# Reshaping an antibody against an abortive phage infection protein

The antibody Fv studied here covers a helix end, the following loop and adjacent strands of a bacterial abortive phage infection protein. This surface mixes exposed backbone with glutamates, arginines and tyrosines.

Target: MNEEKMINEVLDKLKNGEISEYYVSKDKFLSFRSVLVKRPDFKHFRGIAQRGGDVIYRYLETPRS

Starting antibody: VH: QVQLVQSGAEVKKPGSSVKVSCKASGGTLSKSIISWVRQAPGQGLEWMGWIVVRTGSTNYAQKFQGRVIITADESSNTAYMELNSLKSEDTAVYYCAKNVRLPLPDDPESYVNVMAIWGQGTMVTVSS VL: DIVLTQTPLSLPVSLGDQASISCRSSQSLLLPGRIKNLHWYLQKPGQSPKLLIYKVSNRASGVPDRFSGSGSGTDFTLKISRVEAEDLGVYFCSQRTVNPPITFGAGTKLELK

This is the structural model for those sequences.
Amino acid sequence: MNEEKMINEVLDKLKNGEISEYYVSKDKFLSFRSVLVKRPDFKHFRGIAQRGGDVIYRYLETPRS
Amino acid sequence: QVQLVQSGAEVKKPGSSVKVSCKASGGTLSKSIISWVRQAPGQGLEWMGWIVVRTGSTNYAQKFQGRVIITADESSNTAYMELNSLKSEDTAVYYCAKNVRLPLPDDPESYVNVMAIWGQGTMVTVSS
Amino acid sequence: DIVLTQTPLSLPVSLGDQASISCRSSQSLLLPGRIKNLHWYLQKPGQSPKLLIYKVSNRASGVPDRFSGSGSGTDFTLKISRVEAEDLGVYFCSQRTVNPPITFGAGTKLELK
């Protein structure tokens, strides 16, 4: 399974409520984000910066403006 | 105030099938994730699987793969769990449970999905 | 599958006691797909399970503040500061990763001495 397919599966699980959040390590952030920004629903996802550069992603019912 | 009301107790013979219903009132099942959890007499809780109602996507615990079918009918606001090839060890109370989006106090724009609304349970007895 | 080990399996108490129930996961819940998805349920005799604490430390609606949850990684604790008669029953922890299955601890029976 390629990385892009795996990232989209995680984003779908966030969208569908199967998971509430997903932790992305600092070294995986750029690849994760590159897939995310291609999605039509990209503005529904919020990244919450953690200490040290890691990011937690969550799904918002109301998209970011 | 969503409530889940399940169908009544059933007595079944080994080798047969059972289908338990779980009807929502006071709200809709659309956009819900519905889990089925069973509890054998005197035992703990065992997750059987779930359905993402919006997409129809299911996931089953490996133990039940091939024997369980979880479905939902949005028009009747009802979820179903069918268990085939029943054995005596399938004697249990079967619960449906709805995942609810609960807010995080320190981040109110965020939520977590948790099995927060449970049906009353349906006793299924498998005996010869 | 992540195994949740609850201790003790039976916890006899007097009303007014503090009570502490442990749930240990076989794998850390701080890794990707496992982030603190640890919940607590109470099942009173003859009733369905009811959610008490979600995501480690958050009380569900209507749950008294004498209930608190804590922990991280593999070790999680539910505490009751002053046990009341309505608190008697079986307590279950549960967890979920990015993927199913959802798993439960075996339960801890809180009962009168």

Every structure and outcome here reflects a computer prediction of the interface, and none is a laboratory measurement. Residues are numbered sequentially along each chain. Each mutant is made from and compared with the incumbent, the best design so far.

## The CDR3 loops and their neighbors

The first mutant changes heavy-chain Asp107 to Asn, Ser110 to Gly and Asn113 to Ile. Asp107 forms salt bridges with target Arg46 and Arg58, Ser110 hydrogen-bonds to Arg46, and Asn113 bonds to target Gly17 and Ser20. Predicted affinity holds steady, and the incumbent stays. Those polar links disappear, but Ile113 rests against Gly17 and Ser20, which may compensate.

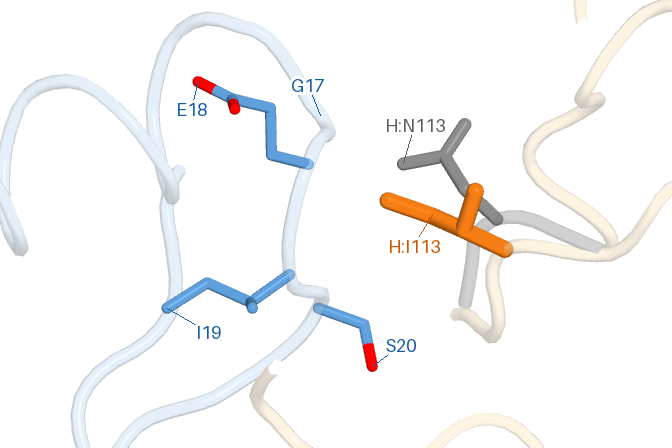
Heavy-chain Asn113 to Ile, with the old side chain gray, the new one orange and target Gly17 through Ser20 blue. The close-ups each come from a single predicted structure, whose polar contacts are dashed; a bond that most other predictions lack is treated as absent in the text.

Heavy-chain Asp107 to Ser alters the same salt-bridging residue, while light-chain Gly33 to Glu replaces one grazing target Tyr22. The pair is expected to reduce affinity, and no reliable pose emerges. Since losing those bridges is tolerated in the previous mutant, their loss alone is an unlikely explanation.

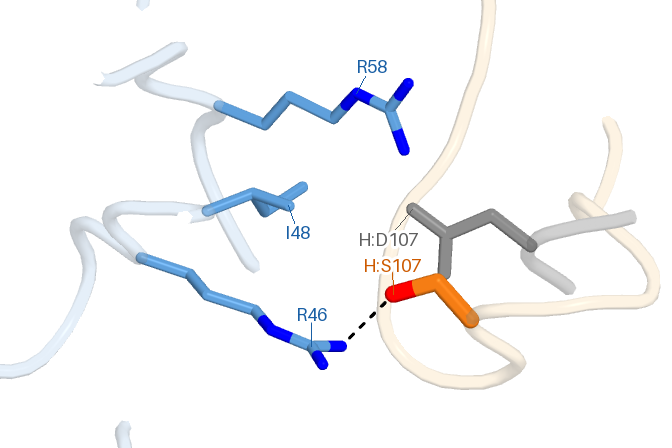
Heavy-chain Asp107 to Ser, with target Arg46, Ile48 and Arg58.

Next come heavy-chain Thr55 to Ile and Ser57 to Thr, with light-chain Arg96 to Asp. Thr55 brushes target Asn16, Ser57 has no lasting partner, and Arg96 bonds to the backbone of target Glu18. Expected affinity is about the same, so none is kept. Asp96 loses contact, suggesting that the backbone bond is dispensable.

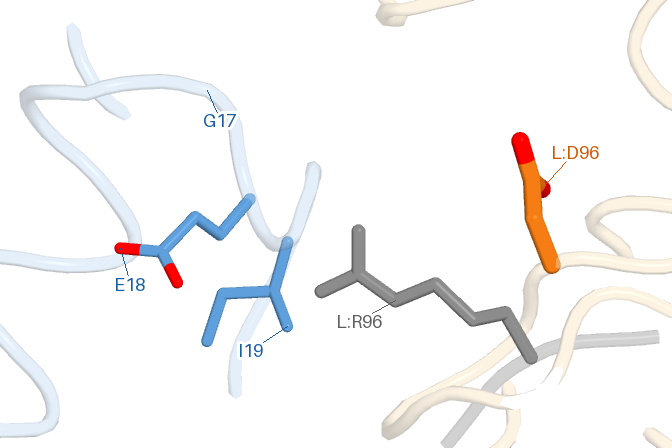
Light-chain Arg96 to Asp, with target Gly17, Glu18 and Ile19.

Light-chain Arg96 to Ile now accompanies heavy-chain Tyr111 to Gly, which removes a ring skimming target Leu14, Ser20 and Tyr59. This mutant is expected to enhance affinity and becomes the incumbent. Both new residues make only faint contact, so the contacts do not explain the gain. Glycine may let the loop settle differently, but neither mutation is tested alone.

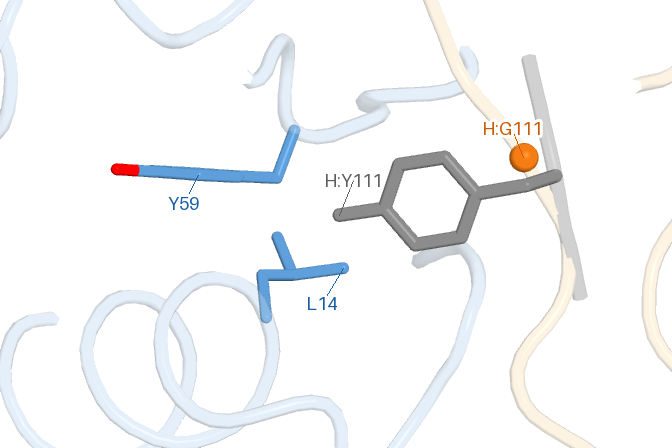
Heavy-chain Tyr111 to Gly, with target Leu14 and Tyr59.

## Around target Glu21 and Arg58

Heavy-chain Leu104 to Tyr replaces a side chain that just reaches target Arg58. The mutation is expected to enhance affinity and is carried forward. Tyr104 lies against target Glu21 and Arg58 and hydrogen-bonds to Glu21, while heavy-chain Asn113 gains bonds to target Ile19 and Ser20. The flat ring probably spans a gap that leucine leaves open.

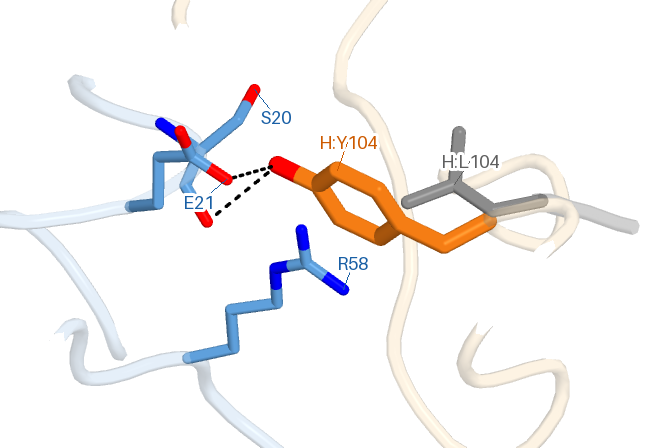
Heavy-chain Leu104 to Tyr, with target Ser20, Glu21 and Arg58.

Heavy-chain Tyr104 to Trp enlarges that ring, and heavy-chain Ile33 to Gln changes a residue resting on target Gly17 and Glu18. Together they are expected to reduce affinity sharply. Trp104 keeps the packing without the hydrogen bond, and Gln33 trades Glu18 contact for a bond to the backbone of target Asn16. Either extra bulk or lost nonpolar contact could be responsible.

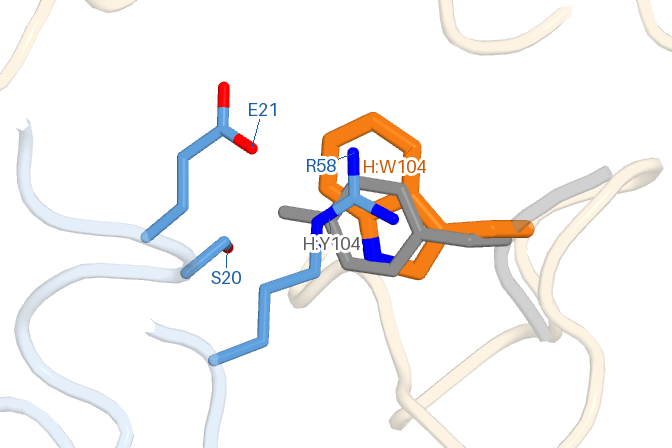
Heavy-chain Tyr104 to Trp, with target Ser20, Glu21 and Arg58.

Heavy-chain Ser110 to Arg comes with light-chain Gly33 to Leu. The serine sits against target Arg58, and the glycine grazes target Tyr23. A large drop in affinity is predicted. Arg110 gains a salt bridge to target Glu21 but puts positive charge beside Arg58, and heavy-chain Arg101 loses its bonds to the target backbone. A new salt bridge may not repay such disturbance.

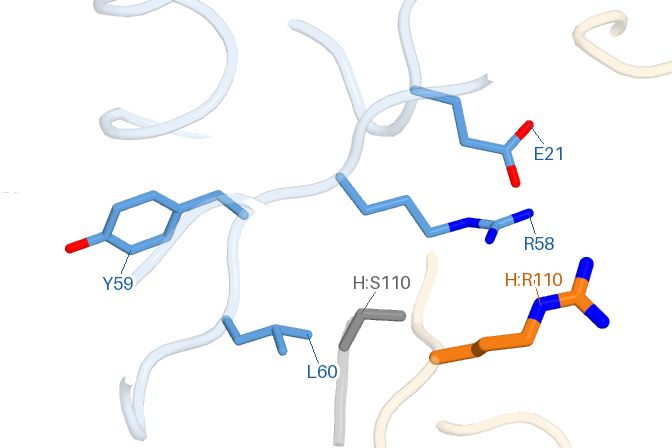
Heavy-chain Ser110 to Arg, with target Glu21 and Arg58.

Heavy-chain Asp106 to Gln and Gly111 to Asn replace, respectively, a salt-bridge partner of target Arg58 and a residue brushing target Ser20 and Tyr59. The combination is expected to reduce affinity. Gln106 loses contact, Asn111 adds little, and heavy-chain Arg101 and Asn113 lose bonds to the target backbone. Lost charge or a changed loop shape could explain this.

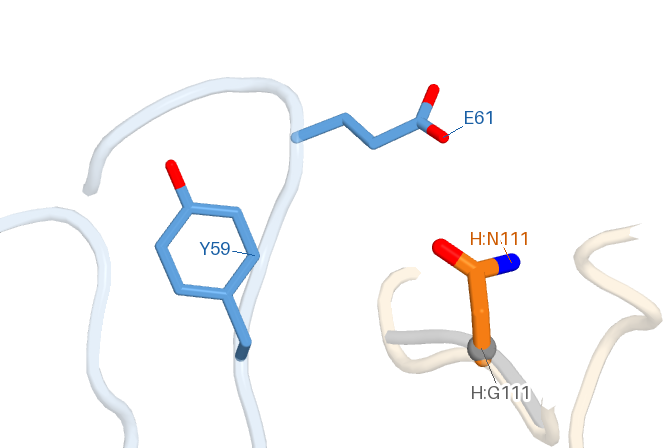
Heavy-chain Gly111 to Asn, with target Tyr59 and Glu61.

## The target's helix end and adjoining loop

Heavy-chain Asn113 to His alters a residue bonded to target Gly17, Ile19 and Ser20, while light-chain Asn99 to Trp alters one with no stable contact. Modelled affinity hardly moves, and the incumbent remains. His113 keeps only its backbone bond to Ser20, but Trp99 covers target Ile19 and Tyr22, perhaps offsetting the loss.

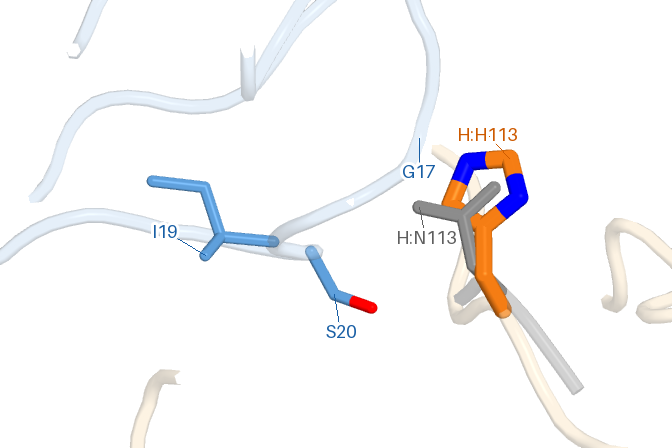
Heavy-chain Asn113 to His, with target Gly17, Ile19 and Ser20.

Heavy-chain Arg101 to Asp is tried alone. The arginine bonds to the backbone of target Leu14 and Lys15, leans on Tyr59 and forms a salt bridge with Glu61. Reversing its charge is expected to reduce affinity greatly, and the complex has no dependable pose. Aspartate cannot donate those hydrogen bonds and probably repels Glu61.

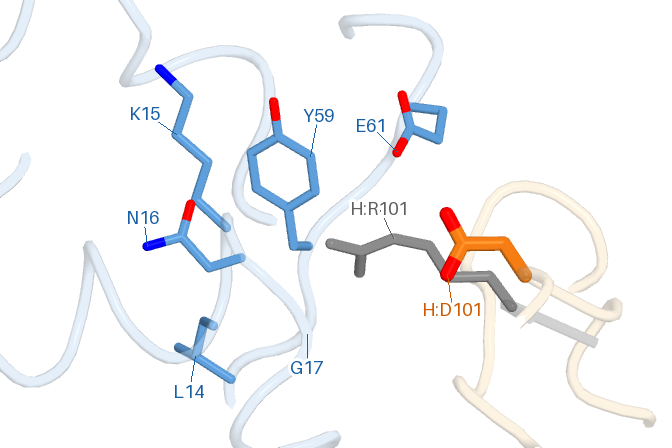
Heavy-chain Arg101 to Asp, with target Leu14, Lys15, Tyr59 and Glu61.

Heavy-chain Arg101 to Gly removes the same side chain without adding negative charge. Predicted affinity again falls steeply. Gly101 makes no lasting contact, and heavy-chain Asn113 loses hydrogen bonds too. Repulsion is therefore unlikely to be the whole story, and the arginine's own contacts appear to anchor the loop.

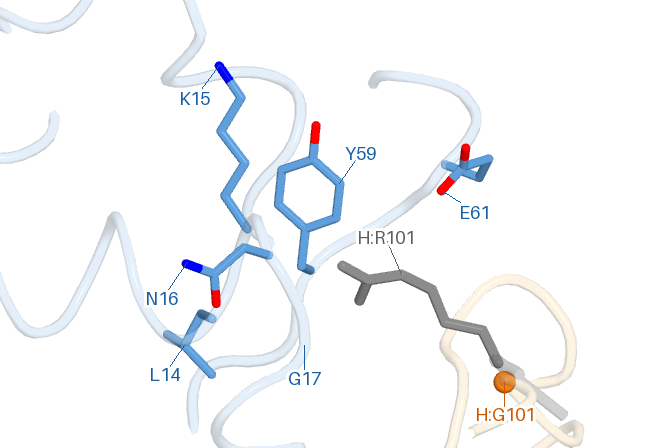
Heavy-chain Arg101 to Gly, with target Leu14, Lys15, Tyr59 and Glu61.

## CDR-L1 and the heavy-chain loops

Light-chain Gly33 to Ser and Ile35 to Leu change residues that graze target Tyr23 and rest on target Glu21, respectively. Expected affinity is essentially unchanged, and neither is adopted. Both new residues lack steady contact, suggesting that these positions contribute little.

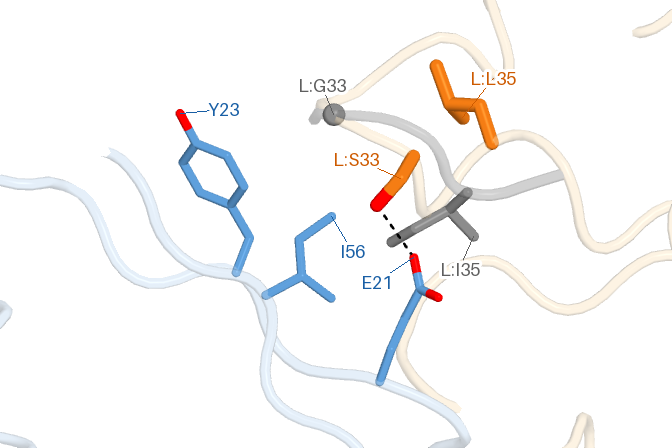
Light-chain Ile35 to Leu and Gly33 to Ser, with target Glu21, Tyr23 and Ile56.

Heavy-chain Arg101 to Leu and Ser110 to Asn join light-chain Val98 to Ile. Arg101 holds the helix end, Ser110 meets target Arg58, and Val98 skims target Glu18 and Ile19. The mutant is expected to reduce affinity severely and cannot be placed with confidence. Losing the arginine is plausibly enough, given the single mutations there.

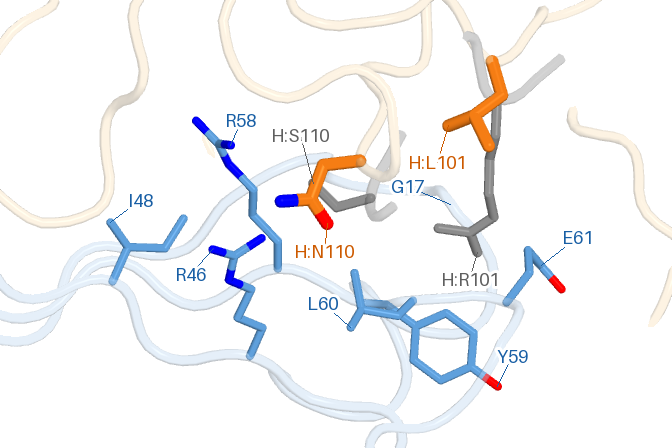
Heavy-chain Arg101 to Leu and Ser110 to Asn, with target Arg58, Tyr59 and Glu61.

Another mutant combines heavy-chain Tyr104 to Asn, Ser110 to Leu and Gly111 to Asn. Tyr104 and Ser110 both contact target Arg58, Tyr104 also bonds to Glu21, and Gly111 brushes Ser20 and Tyr59. Computed affinity is far lower, with no trustworthy pose. Removing the ring while crowding the loop is a possible cause, though the effects cannot be separated.

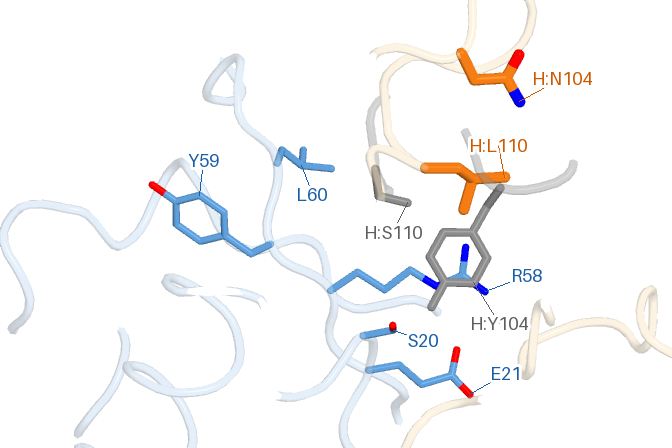
Heavy-chain Ser110 to Leu and Tyr104 to Asn, with target Ser20, Glu21 and Arg58.

Heavy-chain Thr55 to Leu and light-chain Gly33 to Phe enlarge residues that just reach target Asn16 and Tyr23. Affinity is expected to stay level, leaving the incumbent in place. Both contacts remain glancing, so the added nonpolar surface seems to find nowhere to bury itself.

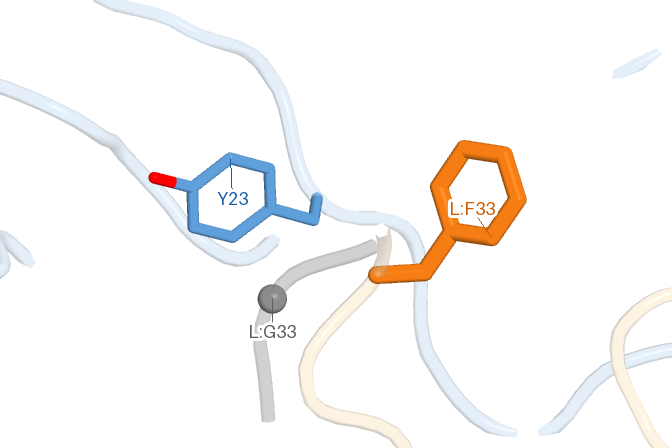
Light-chain Gly33 to Phe near target Tyr23, with the old binder laid onto the new pose.

Heavy-chain Thr55 to Asp, Arg101 to Thr and Asn113 to Glu alter residues contacting the target from Leu14 to Ser20. They are expected to reduce affinity strongly, and no convincing pose is found. The missing arginine is a likely cause, and added acids may also clash with nearby target glutamates.

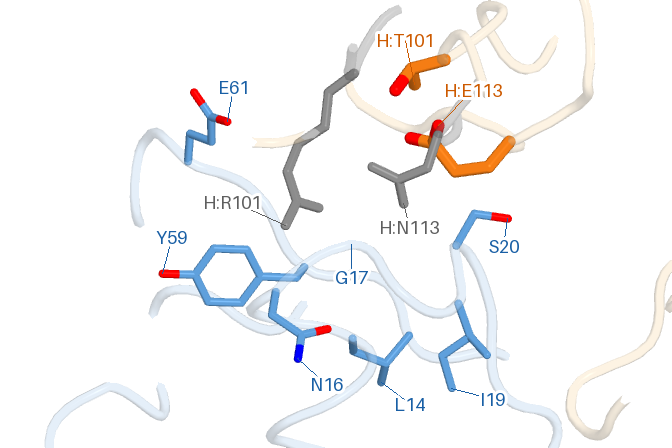
Heavy-chain Arg101 to Thr and Asn113 to Glu, with target Leu14, Gly17, Ser20 and Glu61.

## Across the target's strands

Heavy-chain Tyr104 to Leu restores the original residue beside target Glu21 and Arg58, while heavy-chain Asp107 to Tyr replaces the partner of target Arg46 and Arg58. This pair is expected to reduce affinity. Leu104 scarcely reaches Arg58, and Tyr107 exchanges salt bridges for packing against target Arg46 and Ile48. The result fits the earlier advantage of a ring at position 104.

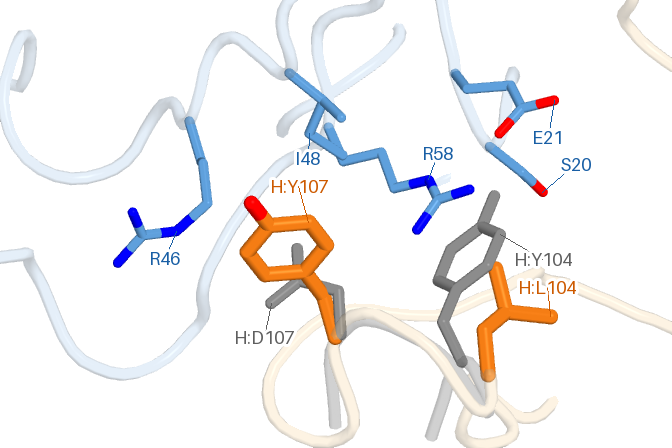
Heavy-chain Asp107 to Tyr and Tyr104 to Leu, with target Glu21, Arg46, Ile48 and Arg58.

Heavy-chain Arg54 to Pro and Tyr104 to Phe come with light-chain Lys36 to Ser. Arg54 hydrogen-bonds to target Asn16 and Tyr104 to target Glu21, while Lys36 has no regular partner. The mutant is expected to enhance affinity and becomes the incumbent. Phe104 nestles against target Ser20, Glu21 and Arg58, and light-chain Arg34 and Lys55 engage Glu21, the latter through a salt bridge. Both old hydrogen bonds vanish, as does the bridge from heavy-chain Asp107 to Arg58. The ring thus seems to matter more than its hydroxyl, although no single mutation can take the credit.

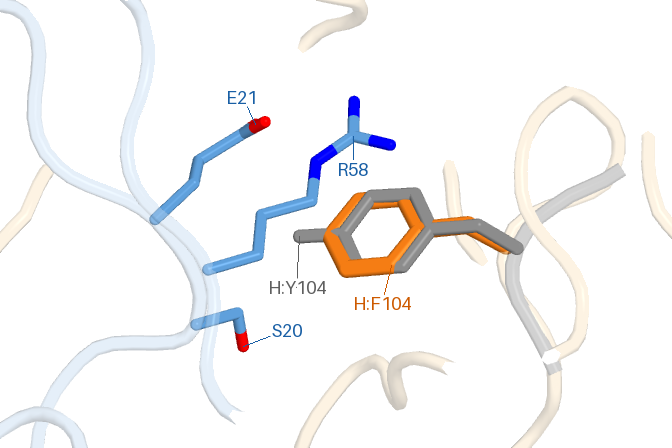
Heavy-chain Tyr104 to Phe, with target Ser20, Glu21 and Arg58.

## The whole interface

This incumbent is the best design overall, with a confidently modelled interface and much higher predicted affinity than the start. It carries heavy-chain Arg54 to Pro, Leu104 to Phe and Tyr111 to Gly, plus light-chain Lys36 to Ser and Arg96 to Ile.

Final antibody: VH: QVQLVQSGAEVKKPGSSVKVSCKASGGTLSKSIISWVRQAPGQGLEWMGWIVVPTGSTNYAQKFQGRVIITADESSNTAYMELNSLKSEDTAVYYCAKNVRLPFPDDPESGVNVMAIWGQGTMVTVSS VL: DIVLTQTPLSLPVSLGDQASISCRSSQSLLLPGRISNLHWYLQKPGQSPKLLIYKVSNRASGVPDRFSGSGSGTDFTLKISRVEAEDLGVYFCSQITVNPPITFGAGTKLELK

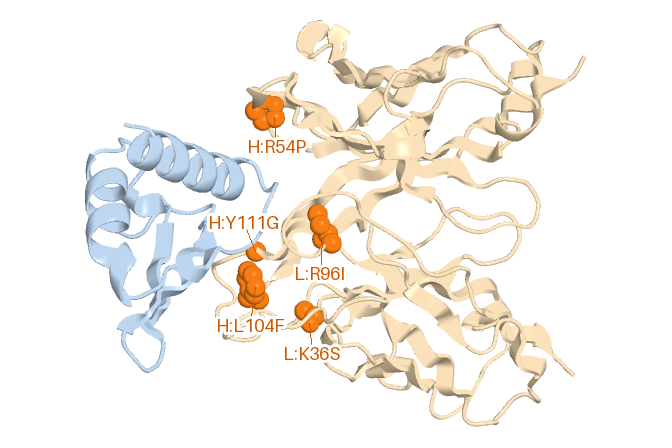
The final complex, with the target pale blue, the binder pale orange and side chains that differ from the start as orange spheres.

The predictions most clearly favor arginine at heavy-chain 101, reaching the target's helix backbone and Glu61, and a single aromatic ring at heavy-chain 104, against target Glu21 and Arg58. In the favored design, heavy-chain Asp106 and Asp107 pair with target arginines, and heavy-chain Asn113 bonds to the target loop, though 107 and 113 tolerate some substitutions. Nonpolar heavy-chain Ile33, Trp50 and Val52 cover target Glu18, while light-chain Pro32, Arg34 and Lys55 surround target Glu21 and Tyr23.

The predictions disfavor replacing heavy-chain Arg101. Less certainly, because the mutations come in combinations, they also disfavor larger side chains at heavy-chain 110 and 111, tryptophan at 104 and loss of charge at 106. Extra bulk at heavy-chain 55 or light-chain 33 brings no predicted benefit.